Substitutions in an antibody Fv against a CARD domain-containing protein

Target, from Euacanthomorphacea: LSCSPGTLNKHFVDKHRTALIQRVSTVPSLLDELLVRGVIKQEGYNTVMAQATSQAMMRELYKGPLNACGSSGKDIFYEILEELEPFLISDLKKL

Starting Fv: VH: EVQLVESGGGLIQPGGSLRLSCVVSGFTLGIRNLSWIRQAPGKGLEWVSVIYAAKQTQYADSVKGRFTISRDSSQNTLYLQMNSLRAEDTAVYYCARLSYRGNAWGQGTLVTVSS VL: DIQMTQSPSPLSASVGDRVTITCQASQDIFEFLNWYQQKPGKAPKLLIHDAYFQAAGVPSRFSGSGSGTDFTFTISSLQPEDIATYYCQQKYLLQMTFGGGTKVEIK

In silico complex, binder last:
Amino acid sequence: LSCSPGTLNKHFVDKHRTALIQRVSTVPSLLDELLVRGVIKQEGYNTVMAQATSQAMMRELYKGPLNACGSSGKDIFYEILEELEPFLISDLKKL
Amino acid sequence: EVQLVESGGGLIQPGGSLRLSCVVSGFTLGIRNLSWIRQAPGKGLEWVSVIYAAKQTQYADSVKGRFTISRDSSQNTLYLQMNSLRAEDTAVYYCARLSYRGNAWGQGTLVTVSS
Amino acid sequence: DIQMTQSPSPLSASVGDRVTITCQASQDIFEFLNWYQQKPGKAPKLLIHDAYFQAAGVPSRFSGSGSGTDFTFTISSLQPEDIATYYCQQKYLLQMTFGGGTKVEIK
């Protein structure tokens, strides 16, 4: 999402990876949006959707498509999270 | 391309009610996070309300309990129901998407609350 | 809620001047701050998001910096078309707030 001048910062979605894996509940909707906005391809979508639980889906998303997508893709992922999980994102901003 | 068109402004007496509409169109627009922002004549911007894709809502403290944001997905329209209007509610009301990807504002509709 | 205090307001400068506007938040908002430009009679336009990043199509003379409670917006060389009012806006809380605005005028 952002970085501070003069230091290397983790992207917000990487900083809060553990909490996002545990707390994001509507993963199919998230994946639909990531596909529509071009962050992930159909193959990545299918692989993540094949996982049995929300937590497993989120882990697979981080391991594959998000690991490959660069800073721009993570910005889009954050925007989708703000739209679908506004209270979760608000909580995480406070940490 | 996203377009937002507000309507429903006008002159109303204090204590009255008014409903604003914002018709939304565009290639990327689903029913997502949409906000109302107002600007009193000669004054600054004041955020009023937001509705999220999950239909959760938030309001500025100055309007909480008097204003209600809603949407009608069949008509792709955002609404602001304004009750118990006060002189300080006089403003141009903008409908906007405030995200940085696809930031977009309407041209505004004037609401005047005057006795 | 979070109060946003902008200064100066108003501001007069000459074409070519470096213009600096500051915004102070009443609490730590990290980098969750935007800057908007509003020309007379027009709707606002996003210039800077997340304290630092230019929105699409925004000229390079516009920049932002800061974190925490103190933020700065800079126009490196003021142009006549930059006559406008500039607003900061925090997006840290779900209840968003704008600063009071800084009207930039040409001397």
């Amino acid at each position: 999402l952002s970085c501070s001048p003069g230091t290397l910062n983790k992207h917000f979605v990487d900083k809060h990876r553990t909490a996002l894996i545990q707390r994001v509940s509507t993963v199919p909707s998230l994946l639909d949006e990531l596909l529509v906005r071009g962050v992930i391809k159909q193959e990545g979508y299918n692989t993540v959707m094949a996982q049995a639980t929300s937590q497993a889906m989120m882990r697979e998303l981080y391991k594959g498509p998000l690991n490959a997508c660069g800073s721009s893709g993570k910005d889009i992922f954050y925007e989708i999270l703000e739209e679908l999980e506004p209270f979760l994102i608000s909580d995480l901003k406070k940490l | 391309e996203v377009q937002l068109v507000e309507s429903g402004g006008g002159l109303i007496q204090p204590g009255g009610s008014l409903r604003l509409s914002c018709v939304v169109s565009g290639f990327t627009l689903g029913i997502r996070n949409l906000s109302w922002i107002r600007q009193a004549p000669g004054k600054g911007l004041e955020w009023v309300s937001v509705i999220y894709a999950a239909k959760q809502t938030q309001y500025a403290d100055s309007v909480k309990g008097r204003f209600t944001i809603s949407r009608d997905s069949s008509q792709n329209t955002l609404y602001l129901q304004m009750n118990s209007l006060r002189a300080e509610d006089t403003a141009v009301y903008y409908c906007a998407r405030l995200s940085y990807r696809g930031n977009a504002w309407g041209q505004g509709t004037l609401v005047t609350v005057s006795s | 809620d979070i109060q946003m205090t902008q200064s100066p307001s108003p501001l007069s400068a000459s074409v070519g001047d470096r213009v600096t506007i500051t915004c102070q938040a009443s609490q730590d908002i990290f980098e969750f701050l935007n800057w908007y430009q509003q020309k007379p009679g027009k709707a606002p336009k996003l210039l800077i998001h997340d304290a630092y990043f230019q929105a699409a199509g925004v000229p390079s003379r516009f920049s932002g910096s800061g974190s925490g409670t103190d933020f700065t917006f800079t126009i490196s060389s003021l142009q006549p078309e930059d006559i406008a009012t500039y607003y900061c806006q925090q997006k840290y809380l779900l209840q968003m707030t704008f600063g009071g605005g800084t009207k930039v005028e040409i001397k």

The site was largely helical, with acidic residues (Glu33, Asp75, Glu79, Glu82, Glu83), hydrophobic ones (Phe12, Ile76, Tyr78, Leu84, Pro86, Phe87) and basic ones (Arg37, Lys93, Lys94). HC and LC mark the antibody's heavy and light chains, each numbered sequentially; residues without a prefix are the target's. All structures and binding effects here are computed estimates that only experiments could confirm.

The first design, HC Arg32→Tyr in CDR-H1, was predicted to bind much more weakly than the start. The arginine had sat near the like-charged Arg37, but removing that charge left no reliably modelled complex, so the cause was unclear.

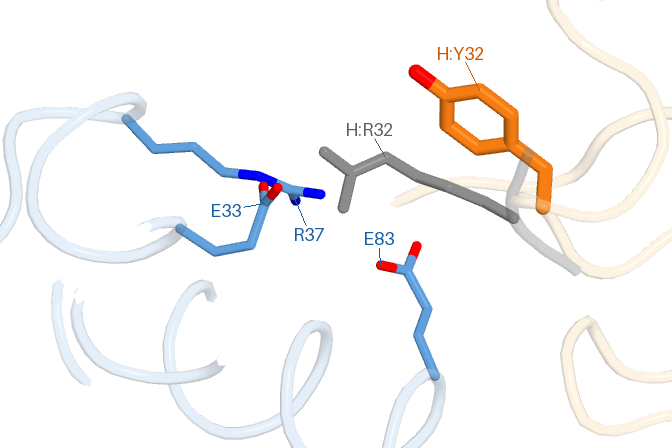
HC Arg32→Tyr near Glu33, Arg37 and Glu83, with the old side chain gray, the new one orange and target residues blue. Only one of the repeated predictions is pictured each time, with dashes for its possible hydrogen bonds; some don't hold up in repeat predictions, and the text doesn't count them.

HC Tyr52→His in CDR-H2 was expected to reduce affinity sharply. The tyrosine had rested against Pro86, which a smaller, more polar ring may cover less well, though the variant could not be placed with confidence.

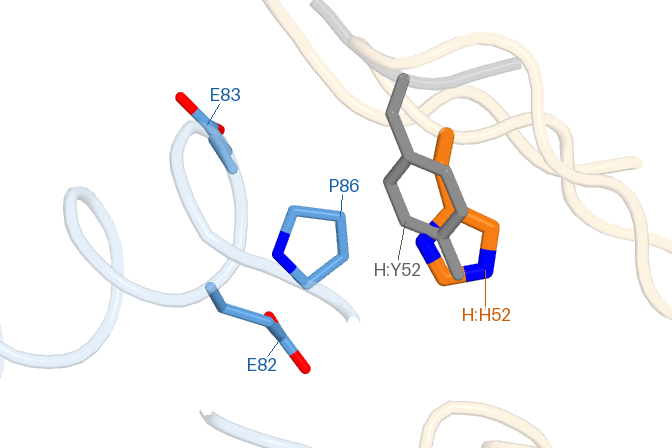
HC Tyr52→His near Glu82, Glu83 and Pro86.

Combining HC Ala53→Ile, LC Phe32→Trp and LC Tyr92→Asp gave far weaker predicted binding. The original residues had, respectively, grazed Glu83, contacted Phe12 and Lys93, and lain along Lys93 and Lys94. The new pose was uncertain, and no single substitution could be blamed.

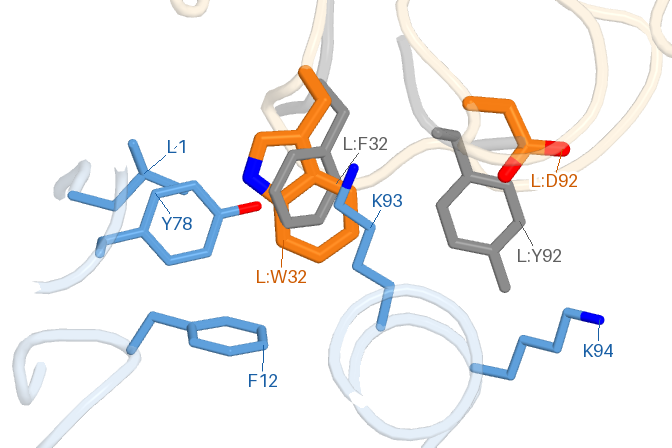
LC Phe32→Trp and LC Tyr92→Asp overlaid on the earlier pose, near Phe12, Tyr78, Lys93 and Lys94.

LC Phe32→Leu in CDR-L1 was predicted to bind much more weakly. No dependable pose emerged, but leucine plausibly offered too little flat surface to Phe12 and the long side chain of Lys93.

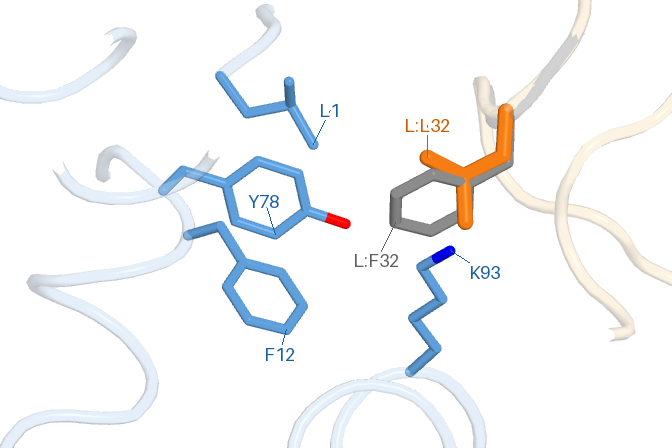
LC Phe32→Leu overlaid on the earlier pose, near Phe12, Tyr78 and Lys93.

LC Phe32→Ile with LC Tyr52→Ala was also expected to reduce affinity greatly. It removed the ring facing Phe12 and Lys93 along with a CDR-L2 ring that had met Pro5. The complex was again unresolved, and the starting sequence remained the best design so far.

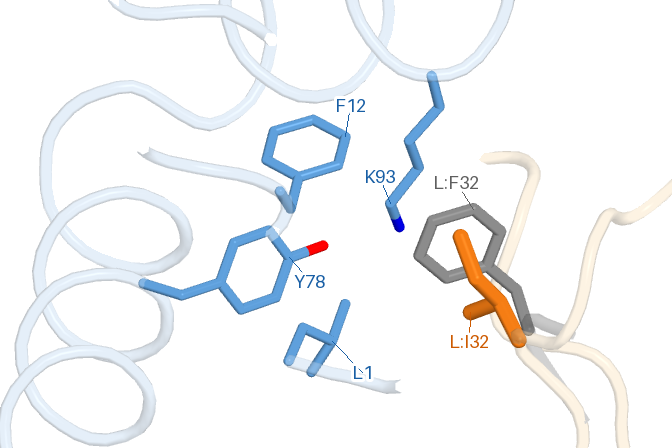
LC Phe32→Ile overlaid on the earlier pose, near Phe12, Tyr78 and Lys93.

With LC Phe32→Trp alone, the Fv was predicted to bind more tightly. The larger indole kept Phe12 and Lys93 and also reached Tyr78, which apparently outweighed a lost contact between HC Arg101 and Glu79. This became the best design so far, and it suggested that the earlier triple design had suffered from HC Ile53, LC Asp92 or both.

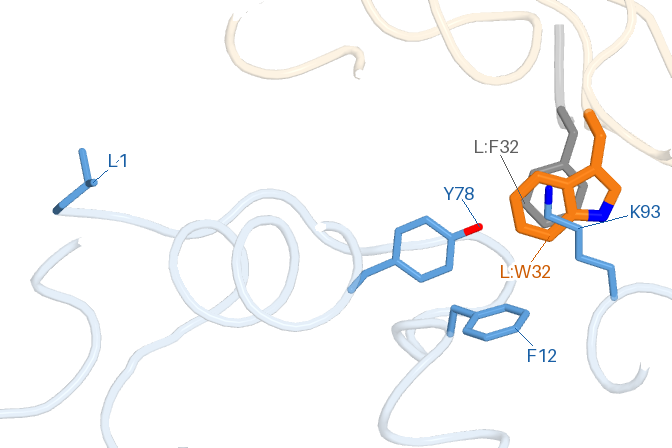
LC Phe32→Trp near Phe12, Tyr78 and Lys93.

On this background, HC Arg32→Tyr was expected to reduce affinity. Tyrosine still lay against Arg37, without the repulsion, and HC Ala53 gained a backbone hydrogen bond to Glu83. These contacts did not explain the decline; perhaps a positive charge suited the wider acidic surroundings. Arginine stayed.

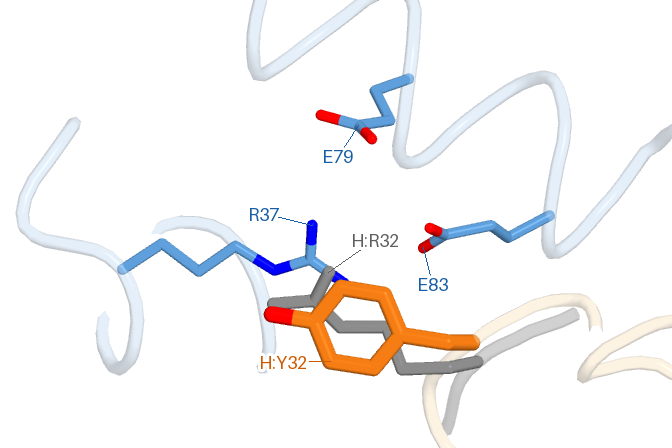
HC Arg32→Tyr near Arg37, Glu79 and Glu83.

HC Arg32→Lys with HC Asn33→Ala left predicted affinity about the same. Lysine remained near Arg37, and alanine replaced asparagine's packing against Glu83 with a backbone hydrogen bond. Gains at Pro86 and Glu79 may have offset CDR-H2 losses at Glu83 and Leu84. The pair was not kept.

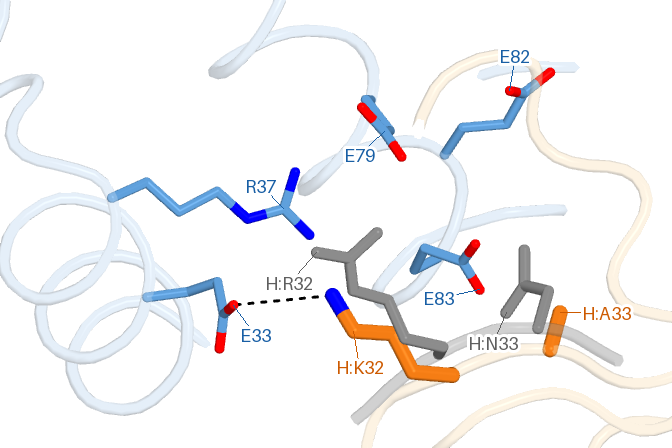
HC Arg32→Lys and HC Asn33→Ala near Glu33, Arg37, Glu79, Glu82 and Glu83.

In CDR-H3, HC Ser99→Ala with HC Arg101→Leu was expected to enhance affinity. Serine's hydrogen bond to Glu79 was lost, but leucine covered Glu79 as well as Asp75 and Ile76. HC Arg97 formed salt bridges with Glu79 and Glu83, despite nearing Arg37. The pair may have let that arginine reach the acidic helix, and both substitutions were carried forward.

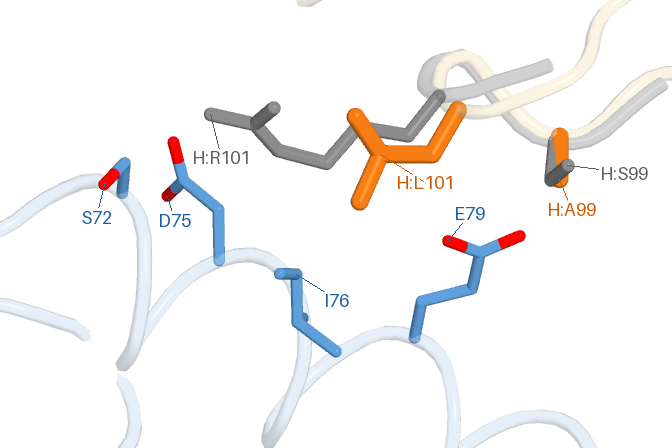
HC Ser99→Ala and HC Arg101→Leu near Ser72, Asp75, Ile76 and Glu79.

Predicted binding hardly changed with HC Arg32→Lys and LC Phe53→Lys. The LC lysine traded contact with Pro5 for a salt bridge to Asp75, and HC Tyr100 engaged Glu79. However, the HC lysine lacked the bridge that arginine had by then made to Glu33, and HC Arg97 let go of Glu79. The exchanges seemed to cancel, and neither substitution was retained.

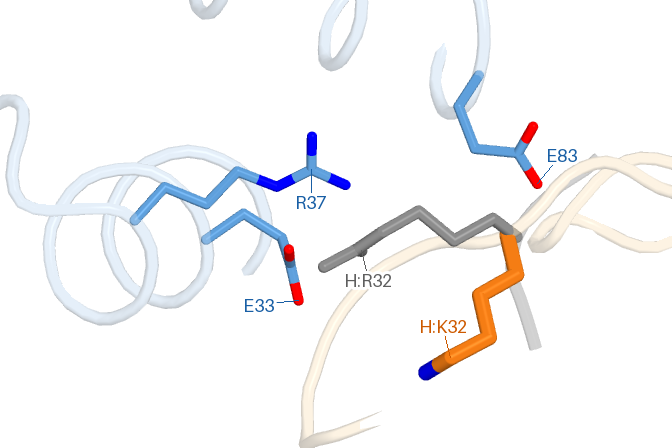
HC Arg32→Lys near Glu33, Arg37 and Glu83.

LC Lys91→Arg in CDR-L3 was predicted to bind more weakly. Arginine preserved the backbone hydrogen bond to Lys93 and added a salt bridge to Glu82, but it also brought its charge close to Lys93. That repulsion may have contributed, and the design was set aside.

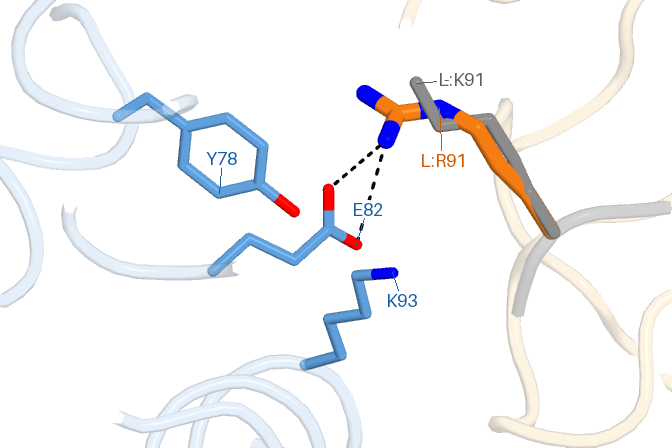
LC Lys91→Arg near Tyr78, Glu82 and Lys93.

Together, HC Arg32→Lys, HC Ala54→Asn and LC Lys91→Arg were expected to enhance affinity. HC Lys32 kept the Glu33 bridge, HC Asn54 brushed Leu84 and Pro86, and LC Arg91 reached Glu82, this time without crowding Lys93. CDR-H3 gained contacts at Tyr78 and Glu79, although HC Arg97 lost its Glu79 bridge. The benefit could not be assigned to any one substitution, and all three entered the best design so far.

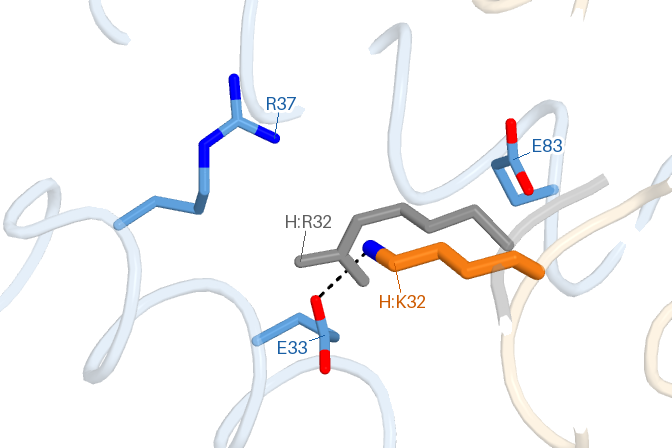
HC Arg32→Lys near Glu33, Arg37 and Glu83.

Adding HC Ile31→Lys gave tighter predicted binding. Isoleucine had only skimmed Glu33, Glu83 and Leu84, whereas lysine formed a salt bridge with Glu33. HC Lys32 now paired with Glu83, and HC Asn33 hydrogen-bonded to the Glu82 backbone. Better charge matching in CDR-H1 probably outweighed CDR-H3 losses at Tyr78, Glu79 and Glu83. The lysine was kept.

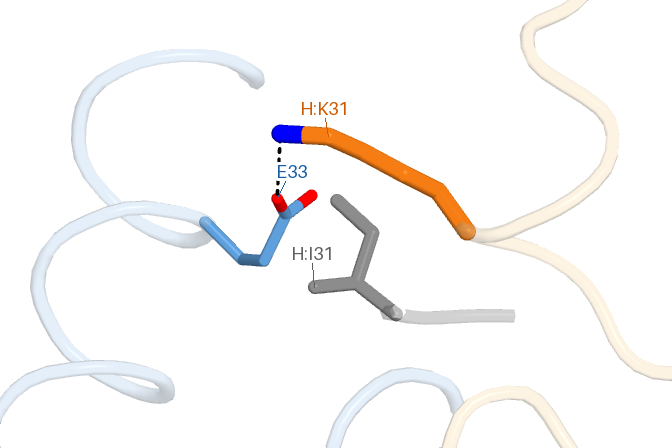
HC Ile31→Lys near Glu33.

HC Lys31→Tyr with HC Tyr100→Gln was expected to reduce affinity. HC Tyr31 found no stable partner, though HC Lys32 took over Glu33. Glutamine gave up the tyrosine's hydrogen bond and packing with Asp75, and only grazed Glu82. Either loss could have mattered, and both substitutions were dropped.

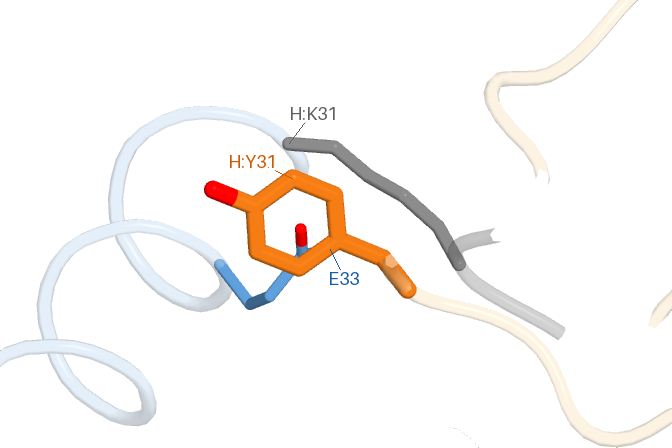
HC Lys31→Tyr near Glu33.

HC Tyr52→Phe was predicted to bind about as well as the best design so far, and was not adopted. Phenylalanine rested on Pro86 just as tyrosine had. Taken with the histidine result, this suggested that a hydrophobic six-membered ring mattered and the hydroxyl did not.

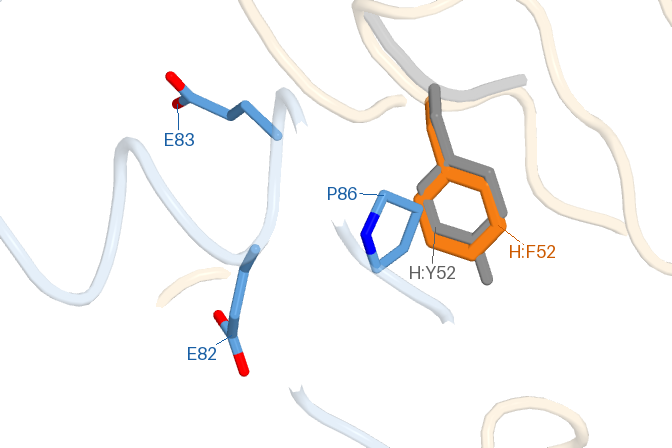
HC Tyr52→Phe near Glu82, Glu83 and Pro86.

A large drop in predicted affinity followed HC Ala99→Ile. Isoleucine pressed more fully against Glu79, but HC Asn33 lost its hydrogen bond to Glu82, and HC Asn54 lost its hold on Glu83 and Leu84. The branched side chain probably pushed the neighbouring loops off the helix, so alanine stayed.

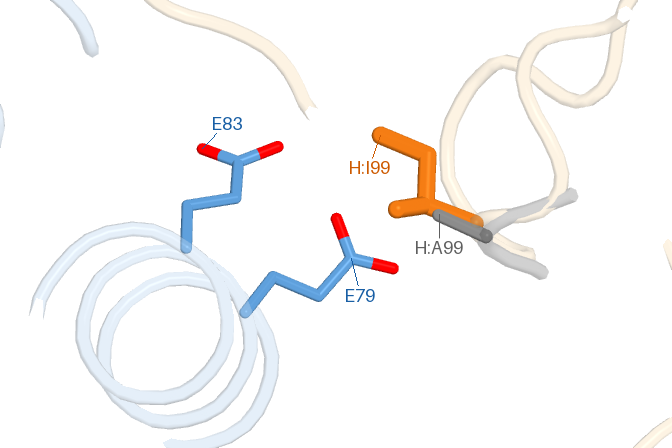
HC Ala99→Ile near Glu79 and Glu83.

The combination of HC Leu101→Phe, LC Tyr92→His and LC Leu93→Phe was predicted to bind much more weakly. HC Phe101 kept Asp75 and Ile76 but swapped packing on Glu79 for a backbone hydrogen bond. Both LC replacements lost touch with Lys94. Other contacts with Asp75, Glu83 and Pro86 disappeared too, suggesting a broad shift in fit. None was carried forward.

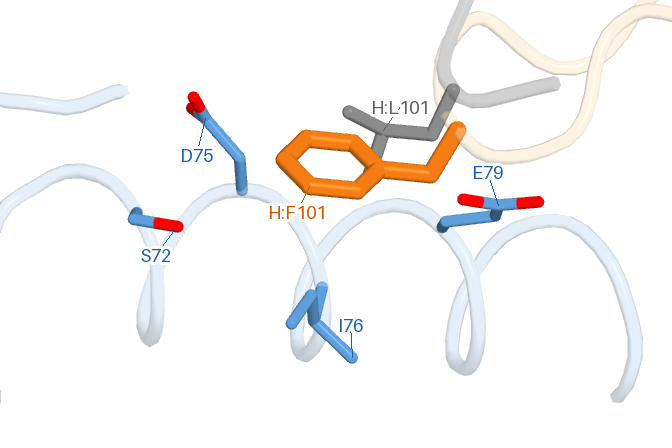
HC Leu101→Phe near Ser72, Asp75, Ile76 and Glu79.

HC Arg97→Thr with LC Trp32→Tyr was expected to reduce affinity greatly. Short, uncharged threonine could not replace the salt bridge that arginine had regained with Glu79. Tyrosine held Lys93 but missed Phe12 and Tyr78, and LC Leu94 slipped off Pro86. The two effects could not be separated.

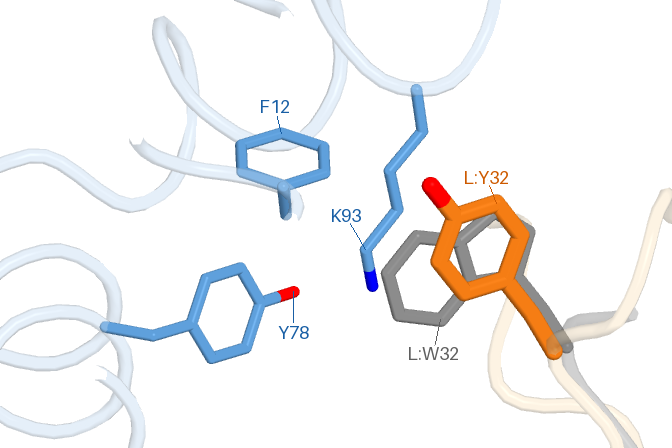
LC Trp32→Tyr near Phe12, Tyr78 and Lys93.

The best design overall carried HC Ile31→Lys, Arg32→Lys, Ala54→Asn, Ser99→Ala and Arg101→Leu, together with LC Phe32→Trp and Lys91→Arg. It was predicted to bind much more tightly than the start, with a confidently modelled interface.

Final Fv: VH: EVQLVESGGGLIQPGGSLRLSCVVSGFTLGKKNLSWIRQAPGKGLEWVSVIYANKQTQYADSVKGRFTISRDSSQNTLYLQMNSLRAEDTAVYYCARLAYLGNAWGQGTLVTVSS VL: DIQMTQSPSPLSASVGDRVTITCQASQDIFEWLNWYQQKPGKAPKLLIHDAYFQAAGVPSRFSGSGSGTDFTFTISSLQPEDIATYYCQQRYLLQMTFGGGTKVEIK

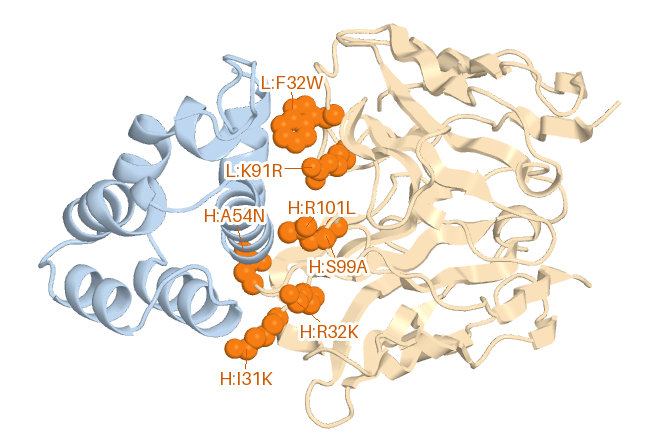
The final complex, with the target pale blue, the Fv pale orange and side chains that differ from the start as orange spheres.

The predictions favored positive side chains facing the target's acidic residues: HC Lys31 at Glu33, HC Lys32 at Glu83 and HC Arg97 at Glu79. LC Arg91 paired with Glu82, but appeared only in an improved design when accompanied by other substitutions, and it again lay near Lys93 in the final model. Polar HC Asn33 and HC Asn54 bonded to the target backbone from Glu82 to Leu84.

Around these, the predictions favored tryptophan at LC 32 against Phe12, Tyr78 and Lys93, and tyrosine or phenylalanine at HC 52 over Pro86. They also favored small HC Ala99 paired with HC Leu101 over Ile76 and Glu79. HC Tyr100 at Asp75, LC Tyr92 along Lys93 and Lys94, and LC Leu94 on Pro86 and Phe87 were retained, though never tested alone. The changes to avoid, by these estimates, were bulk at HC 99, tyrosine at HC 32, histidine at HC 52 and smaller side chains at LC 32.